# Reading an acidic helical surface: a nanobody against a GTP-binding protein

How do you grip a surface that is mostly acid, with small nonpolar gaps between the charges? That is the problem at this site on a GTP-binding protein, whose sequence here may be only one domain of the full protein. Helices supply the glutamates E11, E23, E24, E30 and E31. Among them lie the small residues A12, T15, A27, A28 and A34, along with I26. Basic residues, R21 and K38, sit in nearby loops. A binder needs polar or positive groups for the acids and snug nonpolar ones for the alanines.

Target sequence: MPANLPPQYFEAEKTCRLAKRPEEKIAALEEMLAIMPKHKGTDHLRAELRGRIAKLTQLATKKSGVHRASMAIEKEGAAQ

The binder is a nanobody, numbered sequentially along the chain shown rather than by an antibody scheme.

Starting binder sequence: EVQLVESGGGLVQAGGSLRLSCVASGINPSLYLAAWYRQPPGNERDWVATISSRNTFYADSVKGRFTVSRDNAKNTLYLQMNSLEPEDTATYYCWDMSRDIWGQGTLVTVSS

Structure prediction before any mutation:
């Protein structure tokens, strides 16, 4: 964990944890990425954040598509 | 403490445009993680758009018509609303997601 992250990083992290919408969680994670320094010491954590964004993006796309025209009775919010 | 004030609402004809503003004031009033919600008359508050430092996100019902943006120098969040429809009639609220603070809303009425 990098030291000396500003308060905004931890505010975004809390927002991500509490948000109910995938889009809001993604926005918070992107803010955390924008704040986090880019160097070897953070490469793994930054990769983890990007992975969480990718999973949430896929979830948000599934919910949007399922609600529209083709109503299969599918699980909403199914895990990847 | 941060306070949010929305403005720019009013009466507009269907097909028209409006630009809403949300001005943050107080101590460290940046809106780096923020959203717009709307509450149609007699209904629950619905998500419209969210903005981070890197990206913007939109509800399907407004995608392509509405644009959220931010002016950090003025601590102001904007919602540009184009091709307005009567279904867009609502009170629009600004939300500072990081501080969990809401504005008091600005009424938008779209007439046919």
């Amino acid at each position: 964990m990098p030291a000396n992250l500003p308060p905004q990083y931890f505010e975004a992290e809390k927002t991500c944890r509490l948000a109910k919408r995938p889009e809001e969680k993604i926005a918070a994670l992107e803010e955390m990425l924008a704040i986090m320094p880019k160097h070897k010491g953070t490469d793994h954590l930054r990769a983890e954040l990007r992975g969480r964004i990718a999973k949430l993006t896929q979830l948000a796309t599934k919910k949007s598509g399922v609600h529209r025209a083709s109503m299969a009775i599918e699980k909403e919010g199914a895990a990847q | 403490e941060v306070q949010l004030v929305e403005s720019g609402g009013g009466l507009v004809q269907a097909g028209g445009s409006l630009r809403l503003s949300c001005v943050a004031s107080g101590i460290n009033p940046s809106l780096y993680l923020a959203a717009w919600y709307r509450q149609p008359p007699g209904n629950e508050r619905d998500w419209v758009a969210t903005i981070s430092s890197r990206n913007t996100f939109y509800a399907d019902s407004v995608k392509g018509r509405f644009t959220v943006s931010r002016d950090n120098a003025k601590n102001t969040l904007y919602l540009q609303m184009n091709s307005l429809e009567p279904e867009d009639t609502a009170t629009y609220y600004c939300w500072d997601m990081s501080r969990d603070i809401w504005g008091q809303g600005t009424l938008v009425t779209v007439s046919s």

In the starting model, binder L33 in CDR1 sits against target A12, T15, A27 and A28. CDR2 runs along the glutamates, and M97 in CDR3 reaches T15 and E24. Each variant below is compared with the incumbent, the best design so far, and replaces it only if predicted to bind better. The structures and the binding changes alike come from computation; nobody has measured them here.

## Y32->Q

Up, down, or flat: binding after Y32->Q?

Prediction: Up. The variant becomes the incumbent.

Binder residue 32 is in CDR1. The tyrosine side chain hydrogen-bonds to the backbone of target Q8 and to E11, and also touches E31. The glutamine keeps only a slight contact with E31. The listed contacts therefore shrink while predicted binding improves, and they don't explain why.

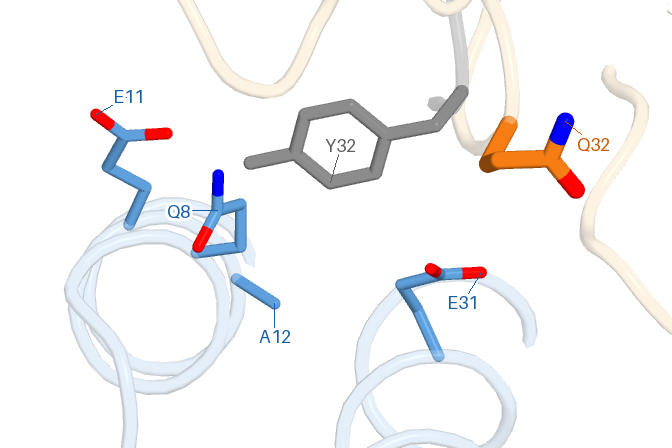
Close-up of Y32->Q, with the old side chain in gray, the new one in orange and target residues Q8, E11, A12 and E31 in blue. These views use one predicted model apiece and draw its polar contacts as dashes; a bond that most other predictions lack is treated as absent in the text.

## S53->N/S98->D

How does S53->N/S98->D change affinity for the target?

Prediction: Probably lowers it, by a lot. The incumbent stays.

S53, in CDR2, hydrogen-bonds to target E31, while S98, in CDR3, lies lightly against E11 and T15. With both substitutions, the model finds no placement it trusts. Aspartate brings a negative charge close to the acidic E11, a likely source of repulsion, but the pair cannot show how much each substitution contributes.

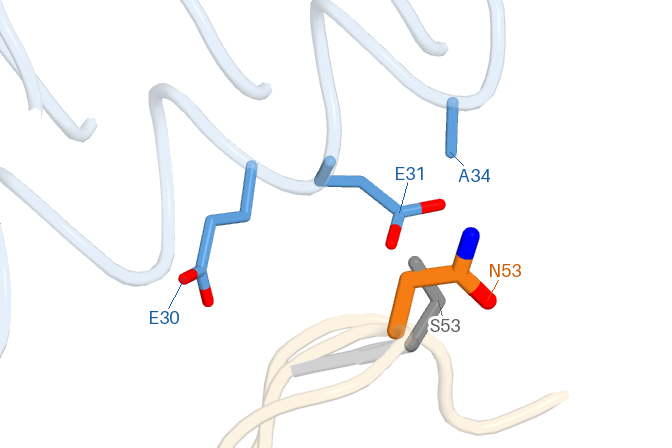
S53->N laid onto the earlier design's pose, near target residues E30, E31 and A34.

## R54->I

Is the R54->I variant worse at binding the target than the running best?

Prediction: Yes, it is far worse. The incumbent stays.

Binder R54, in CDR2, rests against target E30, though it also has a like charge nearby in target R46. Isoleucine removes the positive charge, and the predicted placement becomes unreliable. The likely loss is the attraction to E30, which seems to matter more than relief from R46.

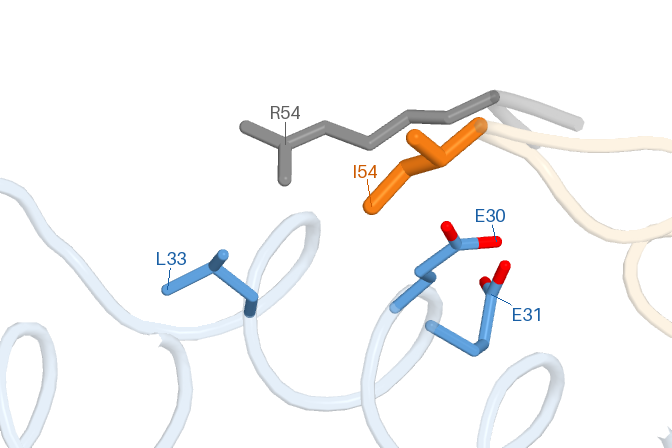
R54->I laid onto the earlier design's pose, near target residues E30, E31 and L33.

## M97->K

How would you describe the impact of M97->K on binding?

Prediction: Negative, most likely, and strongly so. The incumbent stays.

M97 sits in CDR3. Its backbone hydrogen-bonds to target T15, and the residue lies against T15 and E24. Lysine might look attractive beside a glutamate, yet the model no longer settles on a dependable pose. Perhaps this spot favors methionine's uncharged, nonpolar side chain over a charged one.

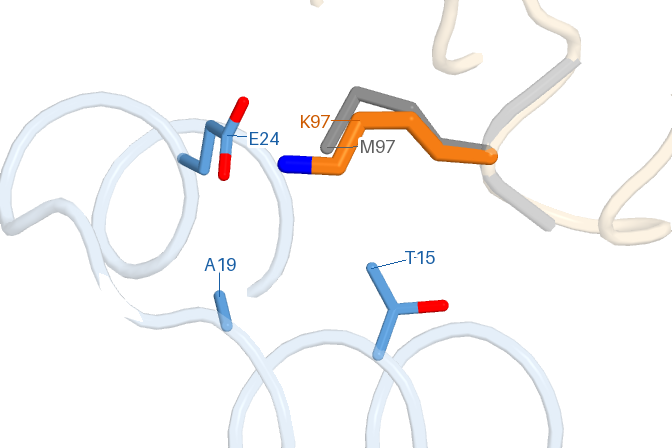
M97->K laid onto the earlier design's pose, near target residues T15, A19 and E24.

## S52->F

Is binding to the target preserved in the S52->F variant?

Prediction: No, it's greatly reduced. The incumbent stays.

S52, in CDR2, nestles against target A27 and hydrogen-bonds to E30. Phenylalanine is much larger and cannot make a side-chain hydrogen bond. No trustworthy pose emerges, probably because the ring is too bulky for a place that serine fills.

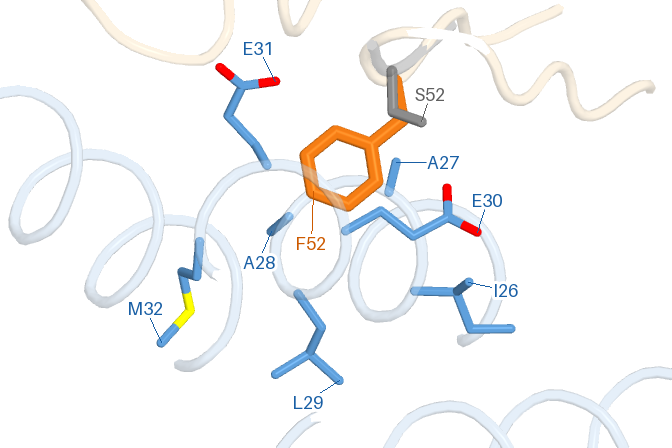
S52->F laid onto the earlier design's pose, near target residues I26, A27, A28, L29, E30, E31 and M32.

## R54->I/S98->L

Up, down, or flat: binding after R54->I/S98->L?

Prediction: Down. The incumbent stays.

Here the model does offer a pose, but a different one. I54 now lies against target E31, where R54 had rested against E30, and L98 reaches E30, where S98 had only grazed E11 and T15. Both new side chains are nonpolar and both meet glutamates, a plausible mismatch. The shifted pose keeps the two effects from being separated.

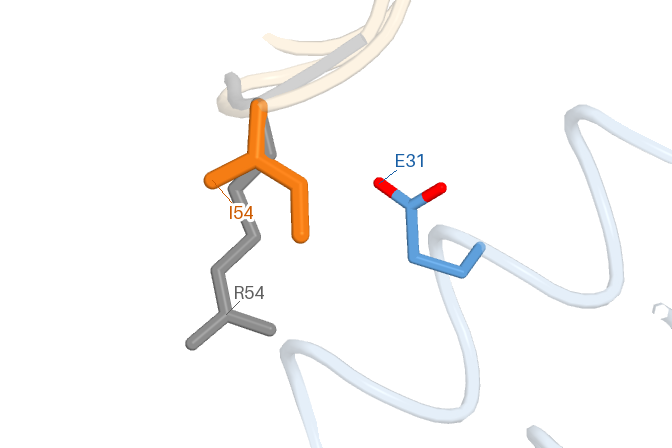
R54->I near target residue E31, with the old binder laid onto the new pose.

## L33->H

How does L33->H change affinity for the target?

Prediction: Probably lowers it, by a wide margin. The incumbent stays.

L33, in CDR1, presses against target T15, A27 and A28. Histidine replaces a greasy side chain with a more polar one, and the model loses confidence in the placement. The alanines probably offer little to repay that added polarity.

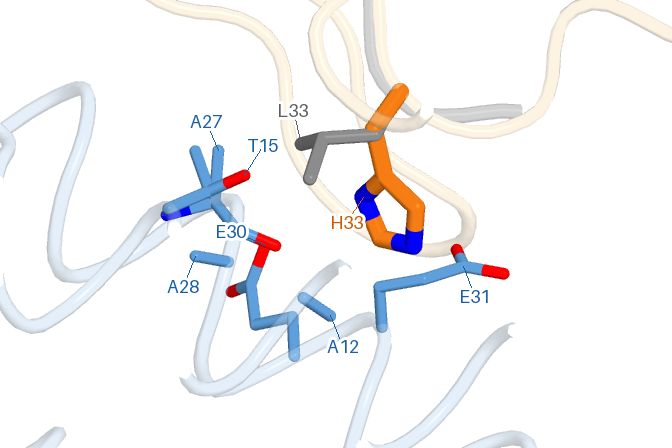
L33->H laid onto the earlier design's pose, near target residues A12, T15, A27, A28, E30 and E31.

## S52->L/N55->R

Is the S52->L/N55->R variant worse at binding the target than the running best?

Prediction: Yes, it is far worse. The incumbent stays.

Both residues are in CDR2 and both hydrogen-bond to target E30; S52 also touches A27. Neither replacement receives a reliable position. Leucine adds bulk and gives up serine's hydroxyl, which may be costly, while arginine's opposite charge to E30 evidently does not rescue the pair. Their separate effects remain unknown.

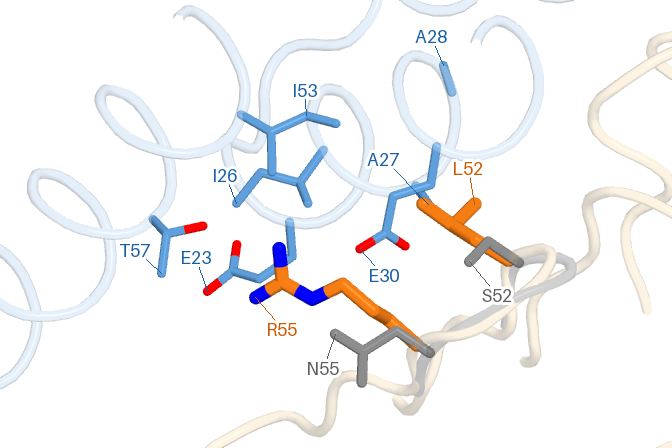
S52->L/N55->R laid onto the earlier design's pose, near target residues E23, I26, A27, A28, E30, I53 and T57.

## S52->V/M97->N

How would you describe the impact of S52->V/M97->N on binding?

Prediction: Negative, most likely, and large. The incumbent stays.

S52 supplies the contact with target A27 and the hydrogen bond to E30; M97 supplies the contacts with T15 and E24, plus its backbone hydrogen bond to T15. Valine is bulkier and nonpolar, and asparagine is shorter and more polar than methionine. Either change could hurt, and the model gives no dependable pose from which to divide the blame.

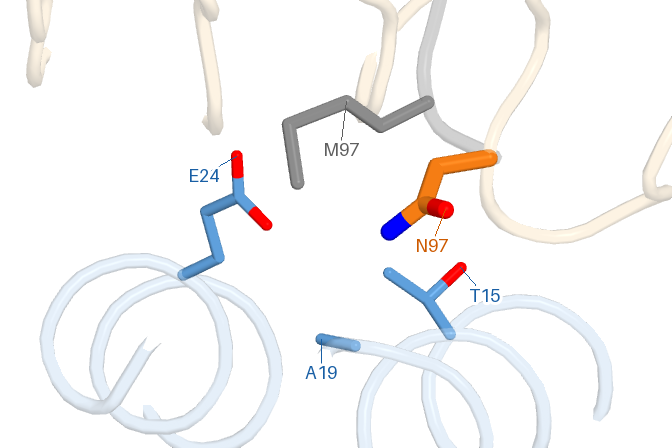
Close-up of M97->N, near target residues T15, A19 and E24.

## S52->R

Is binding to the target preserved in the S52->R variant?

Prediction: No, it's sharply reduced. The incumbent stays.

On charge alone, arginine looks promising beside target E30, which S52 already reaches with a hydrogen bond. But S52 also sits against the small A27, and arginine is far larger. The model cannot place the variant confidently, which suggests that size outweighs charge here.

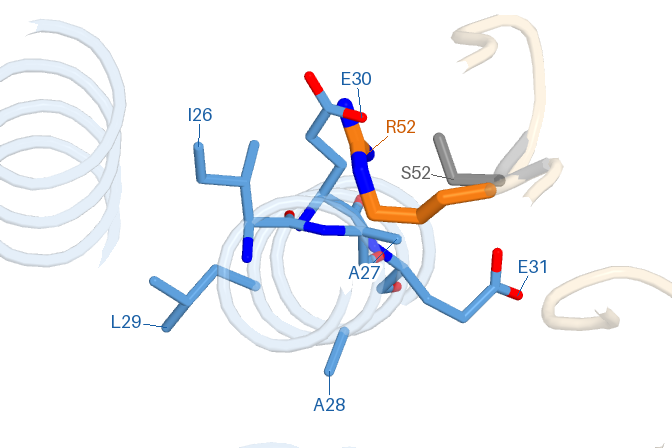
S52->R laid onto the earlier design's pose, near target residues I26, A27, A28, L29, E30 and E31.

## S52->Y

Up, down, or flat: binding after S52->Y?

Prediction: Down, and steeply. The incumbent stays.

Tyrosine keeps a hydroxyl, as serine has, but carries it on a large aromatic ring. The incumbent's contact with target A27 and hydrogen bond to E30 are not replaced by any pose the model trusts. Bulk is again the likely difficulty, since hydrogen-bonding ability alone does not save the variant.

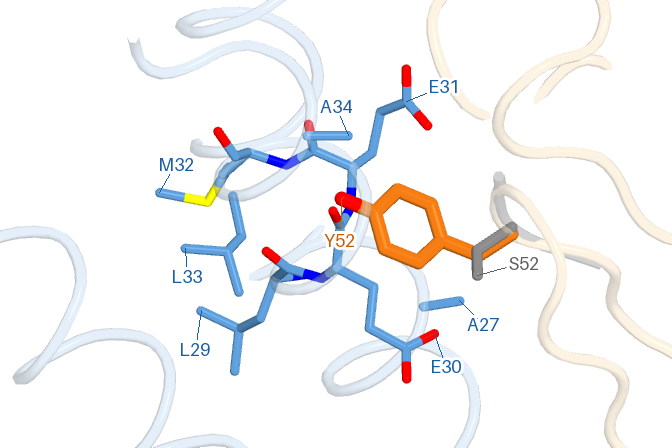
S52->Y laid onto the earlier design's pose, near target residues A27, L29, E30, E31, M32, L33 and A34.

## L33->K/R54->M

How does L33->K/R54->M change affinity for the target?

Prediction: Probably lowers it, by a lot. The incumbent stays.

L33 covers target T15, A27 and A28, while R54 lies against E30 with R46 nearby. The variant puts a charge where the nonpolar contact was and removes one beside the glutamate. That exchange plausibly runs against the surface on both counts, but with no reliable pose, the shares cannot be assigned.

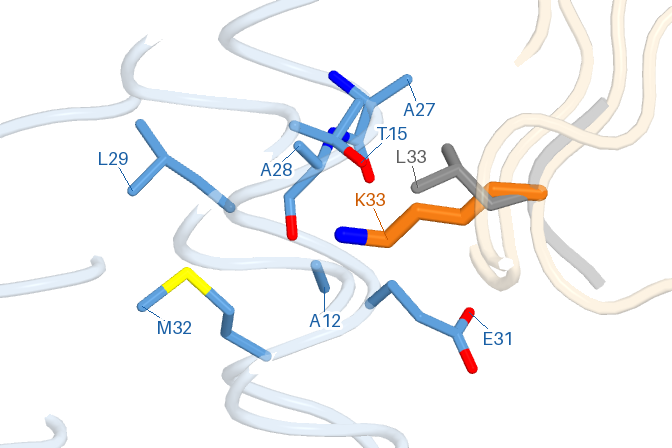
L33->K laid onto the earlier design's pose, near target residues A12, T15, A27, A28, L29, E31 and M32.

## T50->I/F57->H

Is the T50->I/F57->H variant worse at binding the target than the running best?

Prediction: No, it is far better. The variant becomes the incumbent.

Both positions are in CDR2. T50 makes only slight contact with target E24 and A27, whereas I50 lies against E23 and E24. F57 touches E23, I26 and A27; H57 instead hydrogen-bonds to E30, and a polar ring plausibly suits that acid better. Elsewhere, binder D46 gains a salt bridge with target R21, R54 reaches A34, and W95 meets E24. The gain belongs to the pair, as neither substitution is tested alone.

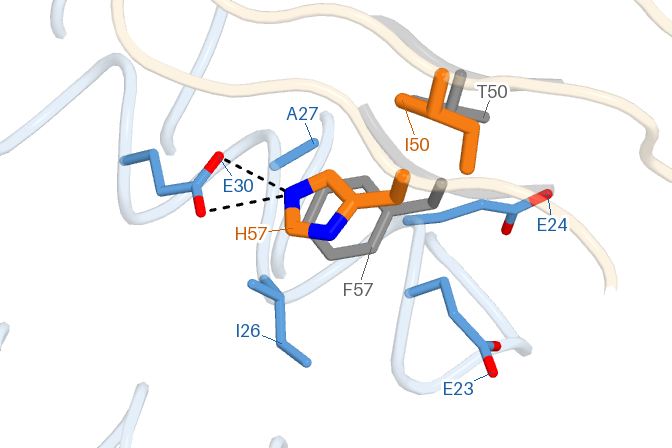
Close-up of T50->I/F57->H, near target residues E23, E24, I26, A27 and E30.

## S53->N

How would you describe the impact of S53->N on binding?

Prediction: Negative, most likely. The incumbent stays.

S53 hydrogen-bonds to target E31 through both its backbone and its side chain. N53 keeps the backbone bond, but its side chain lies against A34 instead. Binder L33 also loses its contact with E31. The larger asparagine may simply fit less well, leaving the acid with one polar partner fewer.

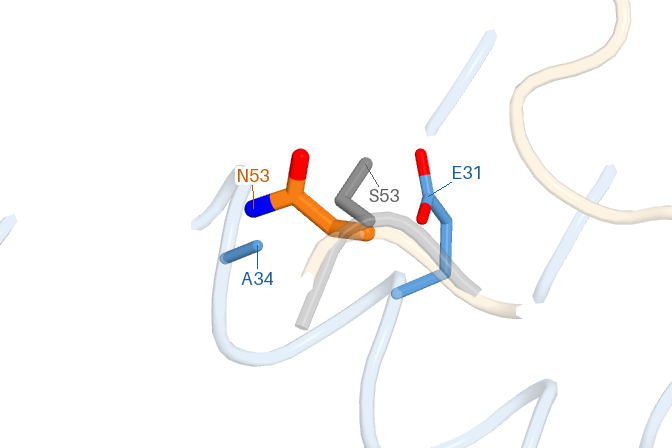
S53->N near target residues E31 and A34, with the old binder laid onto the new pose.

## I50->L/S52->F

Is binding to the target preserved in the I50->L/S52->F variant?

Prediction: No, it's greatly reduced. The incumbent stays.

I50 lies against target E23 and E24, and S52 against A27 with its hydrogen bond to E30. The model has no firm pose for the replacements. Leucine is close to isoleucine in size and polarity, so the bulky phenylalanine is the likelier problem, though this variant cannot prove it.

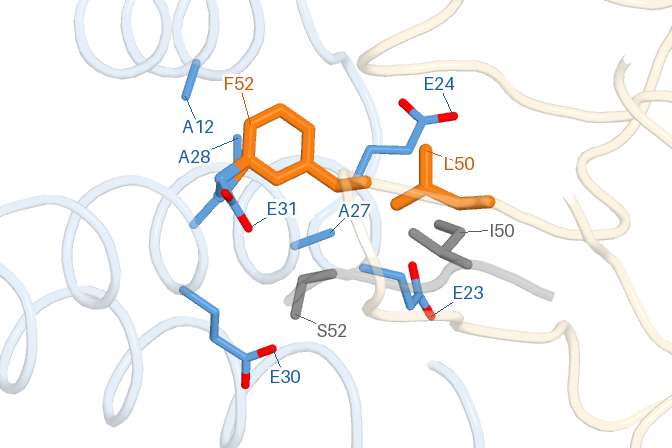
Close-up of I50->L/S52->F, near target residues A12, E23, E24, A27, A28, E30 and E31.

## N55->L

Up, down, or flat: binding after N55->L?

Prediction: Down. The incumbent stays.

N55 touches target E30 and hydrogen-bonds to it. L55 keeps the touch but cannot make the bond. Binder H57 gains a contact with E30, while L33 loses E31 and S52 loses A27. A nonpolar side chain is probably a poor partner for the glutamate.

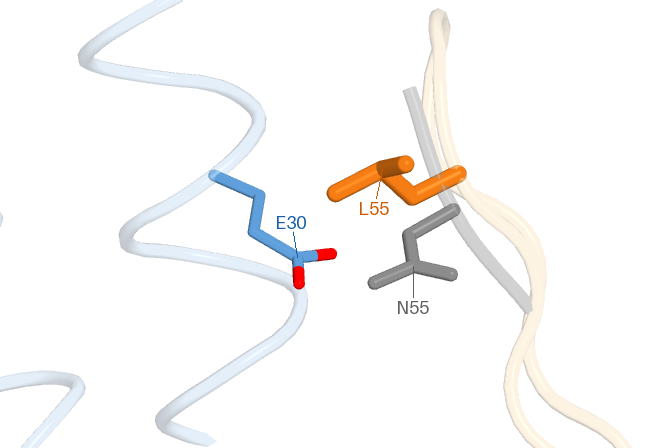
Close-up of N55->L, near target residue E30.

## The overall best

The best design carries Y32->Q, T50->I and F57->H, and its predicted binding is far better than the starting binder's. The model is confident of its interface.

Final binder sequence: EVQLVESGGGLVQAGGSLRLSCVASGINPSLQLAAWYRQPPGNERDWVAIISSRNTHYADSVKGRFTVSRDNAKNTLYLQMNSLEPEDTATYYCWDMSRDIWGQGTLVTVSS

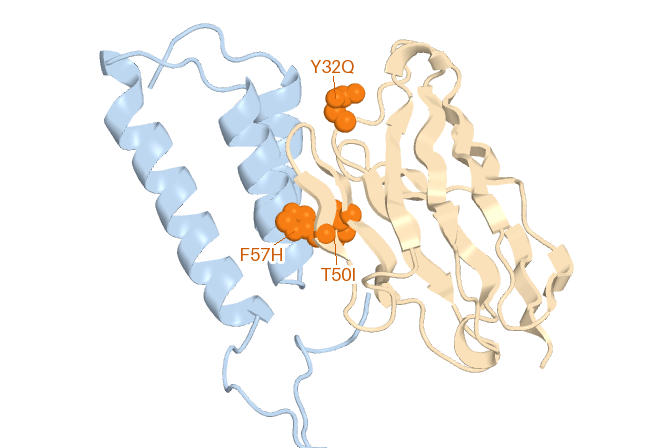
The whole final complex, with the target in pale blue, the binder in pale orange and the side chains that differ from the start as orange spheres.

## What this target wants from a binder

The predictions favor a binder that treats the site as acid and alanine side by side. At 52, keep serine: every larger replacement, whether nonpolar, aromatic or positive, is predicted to be much worse, alone or in company. At 33, keep leucine against target T15, A27 and A28, and avoid histidine; lysine also fares badly, though only alongside another change. At 97, methionine is favored over lysine, and probably over asparagine, which was tried only in a pair.

Facing the glutamates, the predictions favor small or polar side chains at 53 and 55, where serine and asparagine hydrogen-bond to target E31 and E30. At 54 they favor arginine over isoleucine, and perhaps over methionine. Positive charge is no cure-all, however: it does not help at 52, 33 or 97.

Isoleucine at 50 and histidine at 57 are favored together, with their shares unresolved. Glutamine at 32 is favored for reasons the contacts don't reveal. Position 98 remains open, because aspartate and leucine there were tried only alongside other changes. Binder Y37, D46, W47 and W95 also touch the target in the final model, but no variant tests them.